# Reading edits to a minibinder against HigB1

The target is the endoribonuclease HigB1 from Alphaproteobacteria.

Target sequence: MPWQVEILDETVLGELDAWPPKVRAALDKIIERIESLGLEALHPPFVKHLQGKLWEMRPGAAGNEGRALYVTVTGQRVVIVVAFMKKSQRTPKRWLDLALERAKGIA

Starting binder: MIELKDMTKEEQKELLKEYRRVLETLDEEPSKEKINKVGDYADYSYDLYQNGYISEEEYKTTRKLSIAYITNN

Every structure and change in binding here is predicted by computation, not measured.

## 1. Mutant D43T

Problem: Explain what D43T, in binder helix 2, does to predicted binding.

Solution: It greatly impairs predicted binding. The aspartate rests against target P44 and K48 and hydrogen-bonds to the backbone of target H49. Threonine only grazes P44 and H49, probably because its branched side chain cannot place a polar group as far out. The starting binder remains the template, meaning the best design so far, on which each mutant is built and against which it is judged.

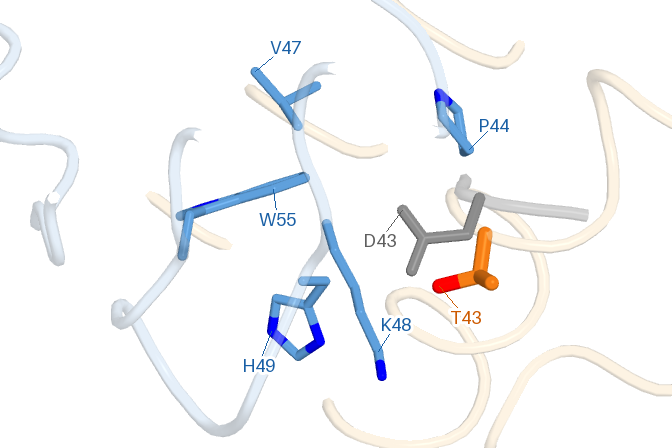
Binder edit D43T, with the old side chain gray, the new one orange, and target P44, V47, K48, H49 and W55 blue. Each close-up shows one of several predicted models, with close polar atoms joined by dashes; a bond that most other predictions lack is treated as absent in the text.

## 2. Mutant R63D

Problem: Is predicted binding better after R63D, in binder helix 3, or not?

Solution: No, it is predicted to be far worse. Arginine lies against target E40 and hydrogen-bonds to the backbone of target L42. The aspartate cannot be placed reliably, but a short acid would plausibly lose that bond and repel E40. The template keeps R63.

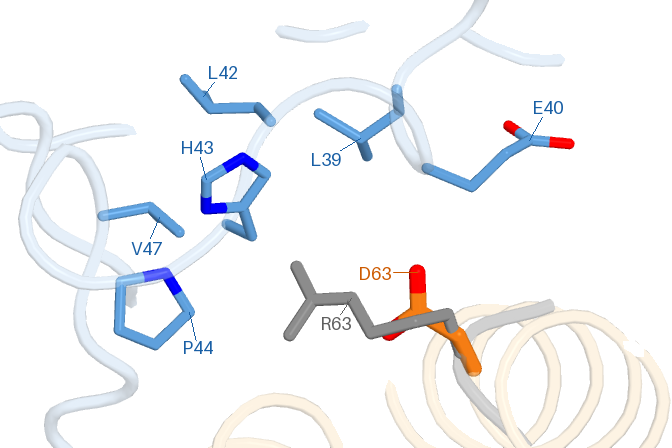
Binder edit R63D beside target L39, E40, L42 and H43.

## 3. Mutant D43M with I70G

Problem: With D43M in helix 2 and I70G in helix 3, is the binder predicted to be stronger than the template?

Solution: No, it is modelled as weaker, and both edits are dropped. Methionine contacts target P44, V47, K48 and W55 but lacks the bond to the H49 backbone, although binder D40 gains a bond to H49. Glycine gives up isoleucine's packing against target K53 and W55. Either edit could be responsible.

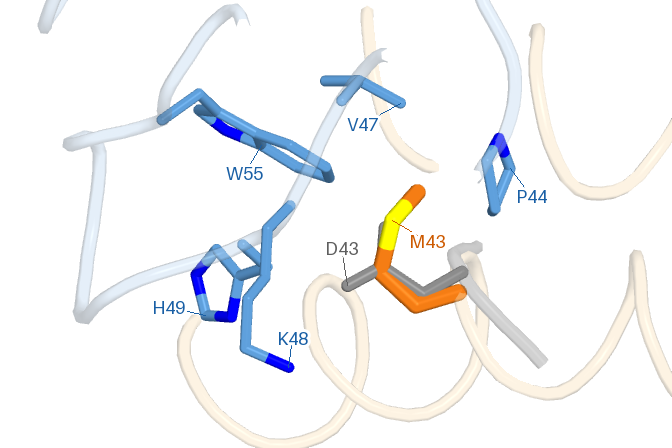
Binder edit D43M among target P44, V47, K48, H49 and W55.

## 4. Mutant I70V

Problem: Is I70V, in binder helix 3, a predicted gain or loss for binding?

Solution: It is a predicted gain, and this mutant becomes the template. Valine, one carbon smaller, still meets target K53 and W55. Elsewhere, binder D40 gains hydrogen bonds to target H49 and binder R63 bonds to the backbone of target E40, while binder T71 loses contact with target T74. The smaller hydrophobic side chain may let both helices settle more favorably.

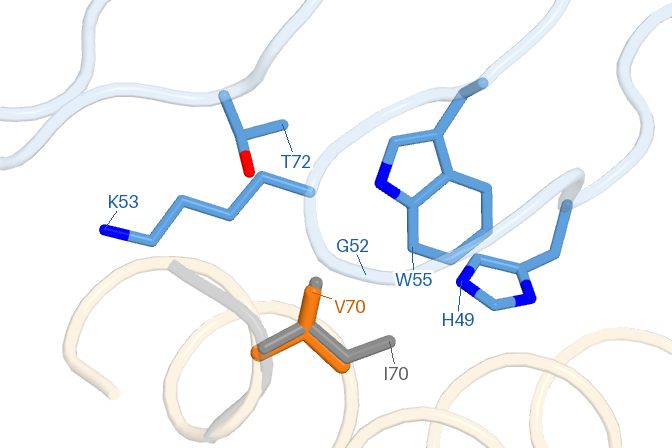
Binder edit I70V near target K53, W55 and T72.

## 5. Mutant N36T

Problem: Does the N36T mutant, edited in helix 2, outperform the template in predicted binding?

Solution: No, they are predicted to perform alike, so N36 stays. Threonine preserves asparagine's hydrogen bond to the backbone of target G52 and adds contact with target H49. Either small polar side chain seems able to serve this target loop.

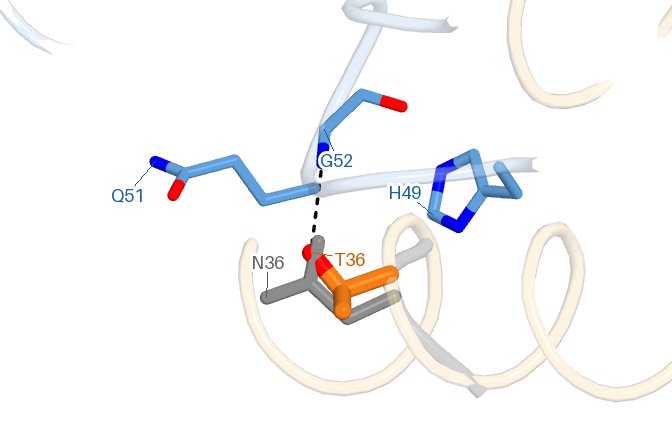
Binder edit N36T beside target H49, Q51 and G52.

## 6. Mutant R21K with E29P

Problem: How would predicted binding shift if the binder took on R21K in helix 1 and E29P in a loop?

Solution: It is not expected to shift. One edit conserves a positive charge and the other restricts the backbone, but neither position holds a lasting contact with the target, before or after. Neither edit is kept.

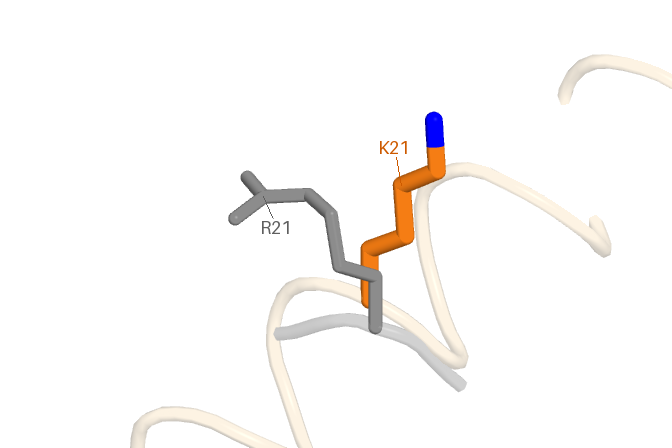
Binder edit R21K, with no target residue close enough to draw.

## 7. Mutant A42M

Problem: Explain what A42M, in binder helix 2, does to modelled binding.

Solution: It impairs modelled binding and is set aside. Alanine only brushes target W55, whereas methionine presses against both W55 and H49. However, binder D40 loses its hydrogen bonds to target H49, and binder R63 loses its bond to target E40. The added bulk appears to buy packing at the expense of polar contacts.

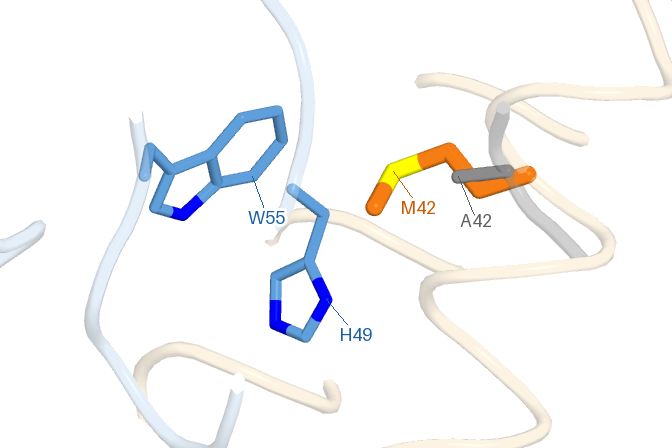
Binder edit A42M next to target H49 and W55.

## 8. Mutant N36L

Problem: Is computed binding better after N36L, in binder helix 2, or not?

Solution: No, computed binding is much worse, and the template keeps N36. Leucine's side chain cannot hydrogen-bond to the backbone of target G52 and finds no stable partner. Binder I35 also loses contact with G52, binder V70 leaves target W55, and binder R63 loses its bond to target E40. Since threonine is tolerated here, the G52 bond is probably what matters.

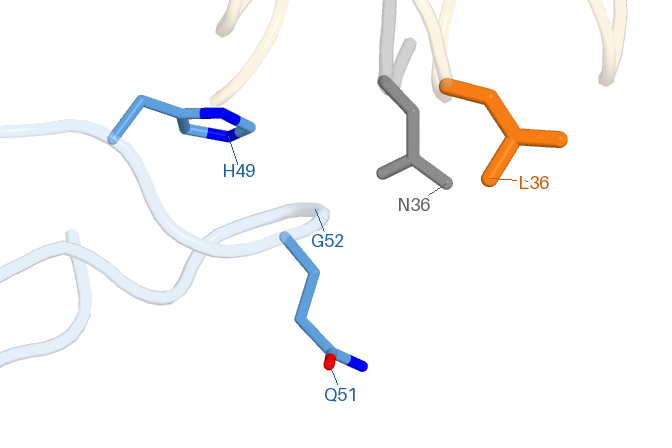
Binder edit N36L near target H49, Q51 and G52.

## 9. Mutant D40G with D43E

Problem: With D40G and D43E in helix 2, is the binder predicted to be stronger than the template?

Solution: No, it is predicted to be far weaker, and neither edit is kept. Glycine gives up the hydrogen bonds from binder D40 to target H49 and may loosen the helix. The longer glutamate forms a salt bridge with target K48 but loses the bond to the H49 backbone. The charge pair apparently cannot replace the hold on H49, though the effects of the edits cannot be separated.

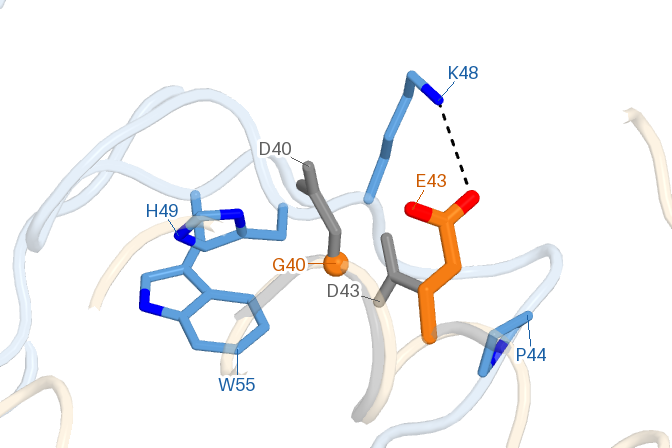
Binder edits D43E and D40G with target P44, K48, H49 and W55.

## 10. Mutant I67M

Problem: Would you expect I67M, in binder helix 3, to be a gain or a loss for binding?

Solution: The prediction is a loss, so I67 stays. Isoleucine nestles among target W3, L39, E40 and W55. Methionine retains only L39 and E40, and binder V70 also slips off W55. A compact, branched side chain seems to fit between the tryptophans better than a long, flexible one.

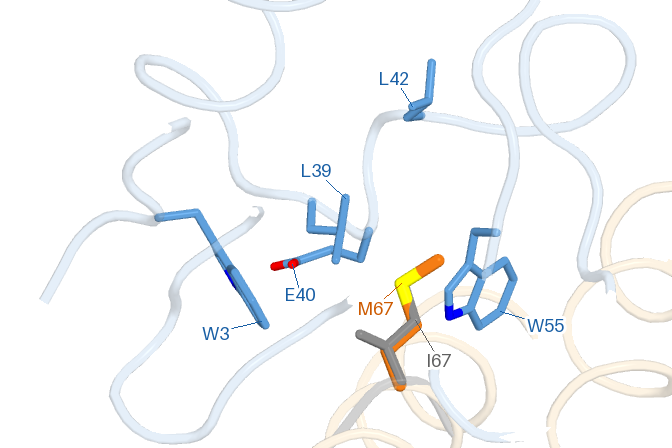
Binder edit I67M among target W3, L39, E40, L42 and W55.

## 11. Mutant N73W

Problem: Does the N73W mutant, edited at the binder's C-terminal end, outperform the template in predicted binding?

Solution: No, it is predicted to underperform and is dropped. Asparagine hardly reaches target K53, while tryptophan lies against it and adds a backbone hydrogen bond. Binder R63 loses its bond to target E40, but the contacts do not clearly explain the decline.

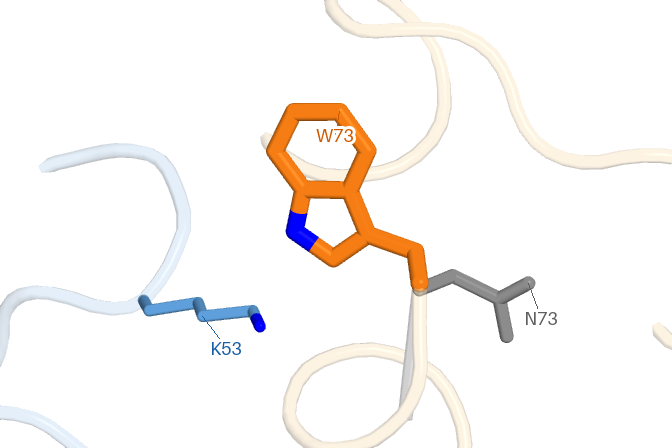
Binder edit N73W beside target K53.

## 12. Mutant A42I with Y46L

Problem: How would modelled binding shift if the binder took on A42I and Y46L in helix 2?

Solution: It is expected to weaken sharply, so the template stands. Isoleucine adds packing against target H49 and W55, while leucine keeps tyrosine's contact with target H43 but misses P44. Binder D40 loses its bonds to H49, and binder T71 its backbone bond to target K53. The resemblance to A42M suggests crowding at binder position 42, though losing the aromatic ring may also contribute.

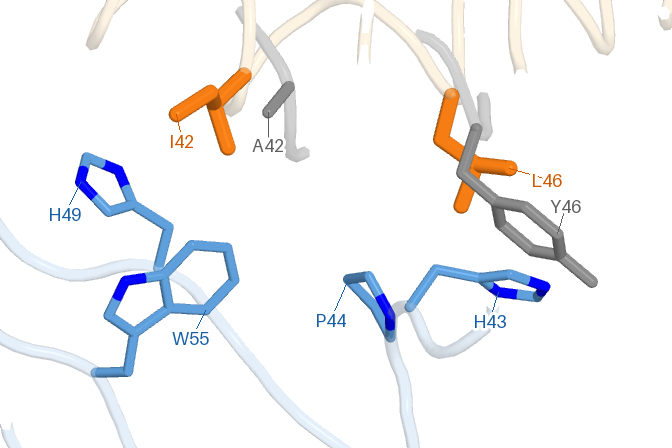
Binder edits Y46L and A42I with target H43, P44, H49 and W55.

## 13. Mutant Y59Q

Problem: Explain what Y59Q, in binder helix 3, does to predicted binding.

Solution: It leaves predicted binding about unchanged and is not adopted. Tyrosine only skims target E40 and H43, and glutamine makes no lasting contact, so there is probably little to lose. Elsewhere, binder A42 gains contact with target W55 as binder I35 leaves target G52.

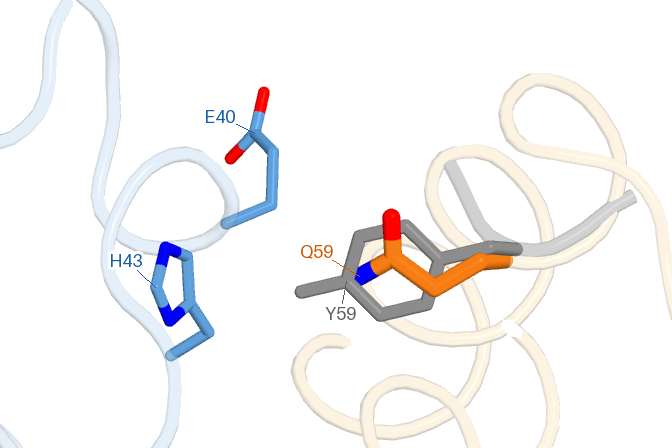
Binder edit Y59Q near target E40 and H43.

## 14. Mutant D47Y

Problem: Is predicted binding better after D47Y, in binder helix 2, or not?

Solution: Yes, it is predicted to be better, and this mutant becomes the template. Aspartate has no consistent partner, whereas tyrosine reaches target P44. Aromatic rings pack well against proline, which likely explains the gain. It comes despite the loss of binder D43's packing against target H49, binder R63's bond to target E40 and binder V70's contact with target W55.

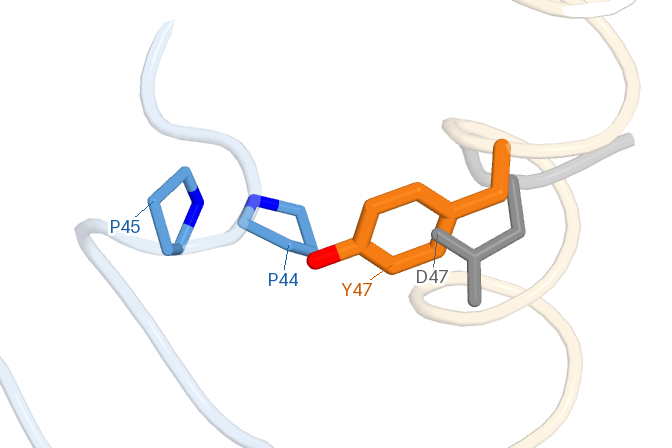
Binder edit D47Y beside target P44 and P45.

## 15. Mutant E24K

Problem: With E24K in helix 1, is the binder predicted to be stronger than the template?

Solution: No, it is modelled as equivalent, so E24 stays. Binder D43 regains packing against target H49, but neither the glutamate nor the lysine engages the target steadily. That is probably why reversing the charge matters so little.

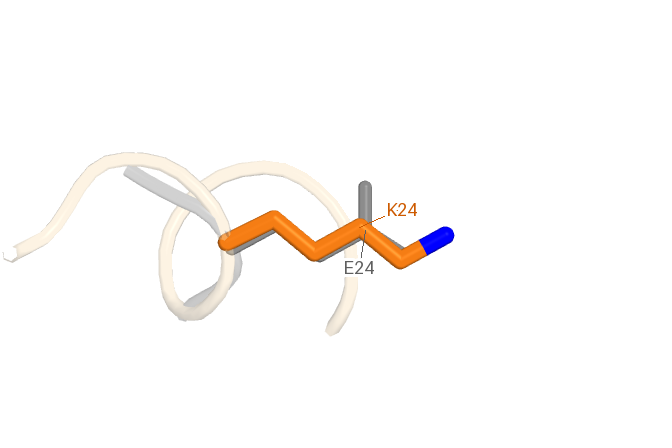
Binder edit E24K, with no target residue near enough to show.

## 16. Mutant L4F

Problem: Is L4F, in the binder's N-terminal loop, a predicted gain or loss for binding?

Solution: Neither: the prediction is a wash, and the template is unchanged. Neither leucine nor the larger phenylalanine settles against the target. Binder D43 picks up packing against target H49 and binder R63 a bond to target E40, without evident benefit.

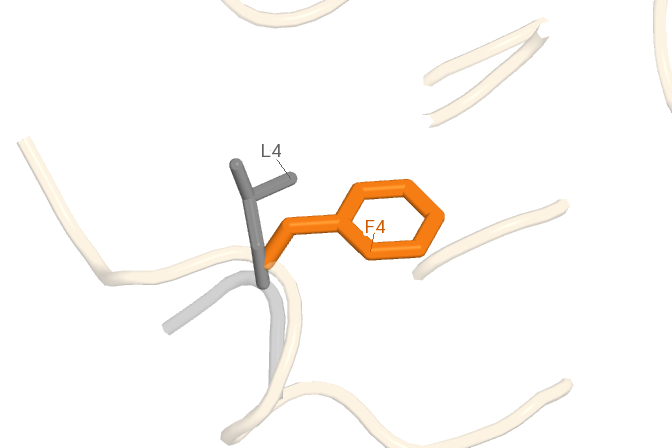
Binder edit L4F, with no target residue within drawing range.

## 17. Mutant L4F with Y19M

Problem: With L4F in the N-terminal loop and Y19M in helix 1, does the binder outperform the template in predicted binding?

Solution: Yes, it is predicted to outperform, and both edits enter the template. Neither position contacts the target steadily, before or after, yet binder N36, A42 and D43 gain packing against target Q51, W55 and H49, respectively. Since L4F alone is neutral, the gain seems to need Y19M, by itself or in combination. Repacking within the binder may adjust how helix 2 sits.

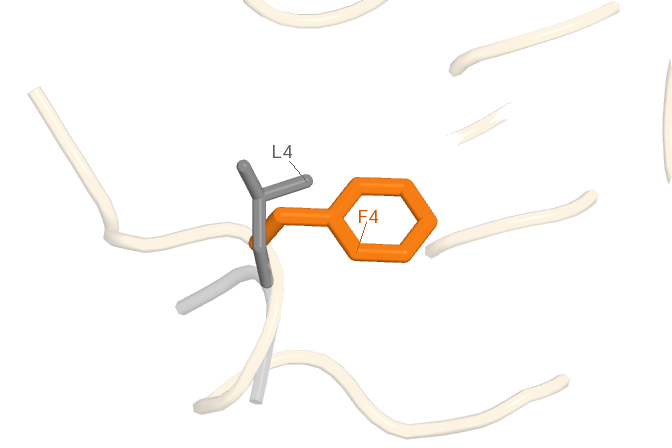
The L4F edit of this binder pair, with no target residue close enough to draw.

## 18. Mutant M1N

Problem: How would predicted binding shift if the binder took on M1N at its N terminus?

Solution: It is not expected to shift, so M1 stays. Methionine merely grazes target K48 and H49, and asparagine holds no contact. Binder N36 loses its packing against target Q51 at no apparent cost, suggesting that these contacts are peripheral.

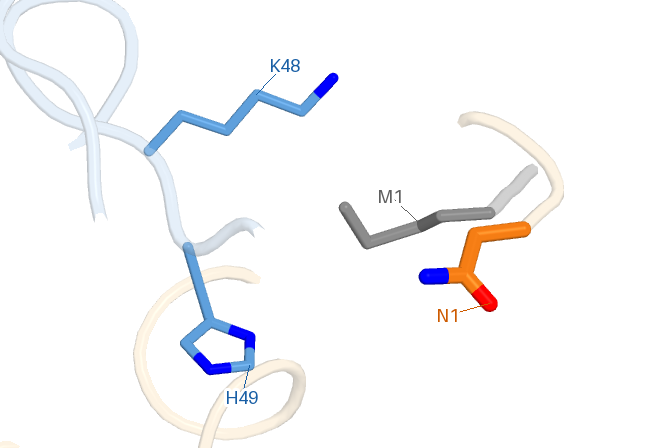
Binder edit M1N near target K48 and H49.

## The best design and what HigB1 wants

Mutant 17 is the best of the series. It carries L4F, Y19M, D47Y and I70V, has a confidently modelled interface, and is predicted to bind far better than the starting binder.

Final binder: MIEFKDMTKEEQKELLKEMRRVLETLDEEPSKEKINKVGDYADYSYYLYQNGYISEEEYKTTRKLSIAYVTNN

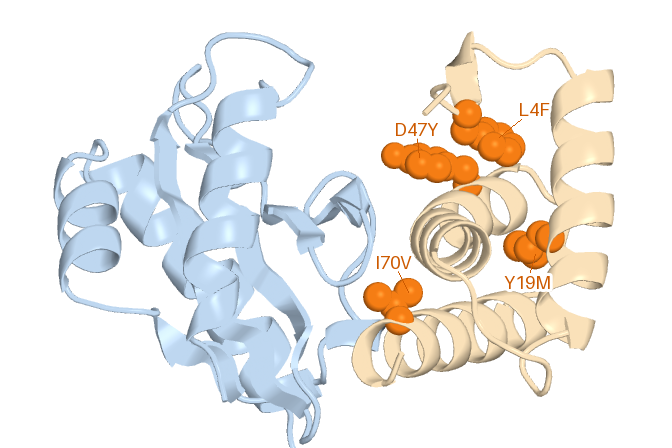
The whole final complex, with the target pale blue, the binder pale orange and the side chains that differ from the start as orange spheres.

The predictions favor an interface carried by binder helices 2 and 3. Helix 2 does best with short polar side chains that reach the target's backbone: asparagine or threonine at 36 for target G52, and aspartate at 43 for target H49, which binder D40 also bonds to. Position 42 is best left as a small alanine. Tyrosine at 46 covers target H43 and P44, and another at 47 adds favorable packing against that proline.

On binder helix 3, the predictions favor arginine at 63 for target E40 and the L42 backbone, isoleucine at 67 for the hydrophobic patch of target W3, L39 and W55, and valine at 70 beside target K53 and W55. Binder T71 and N72 add hydrogen bonds around target K53, T72 and T74, though neither is varied here. Edits away from the interface are mostly neutral, but methionine at binder position 19, paired with phenylalanine at 4, appears to help indirectly.

In the binder, the predictions argue against leucine at 36, bulk at 42, replacing the aspartate at 43, an acid at 63, methionine at 67 and tryptophan at 73. Above all, they disfavor new contacts that come at the cost of the hydrogen bonds to target H49.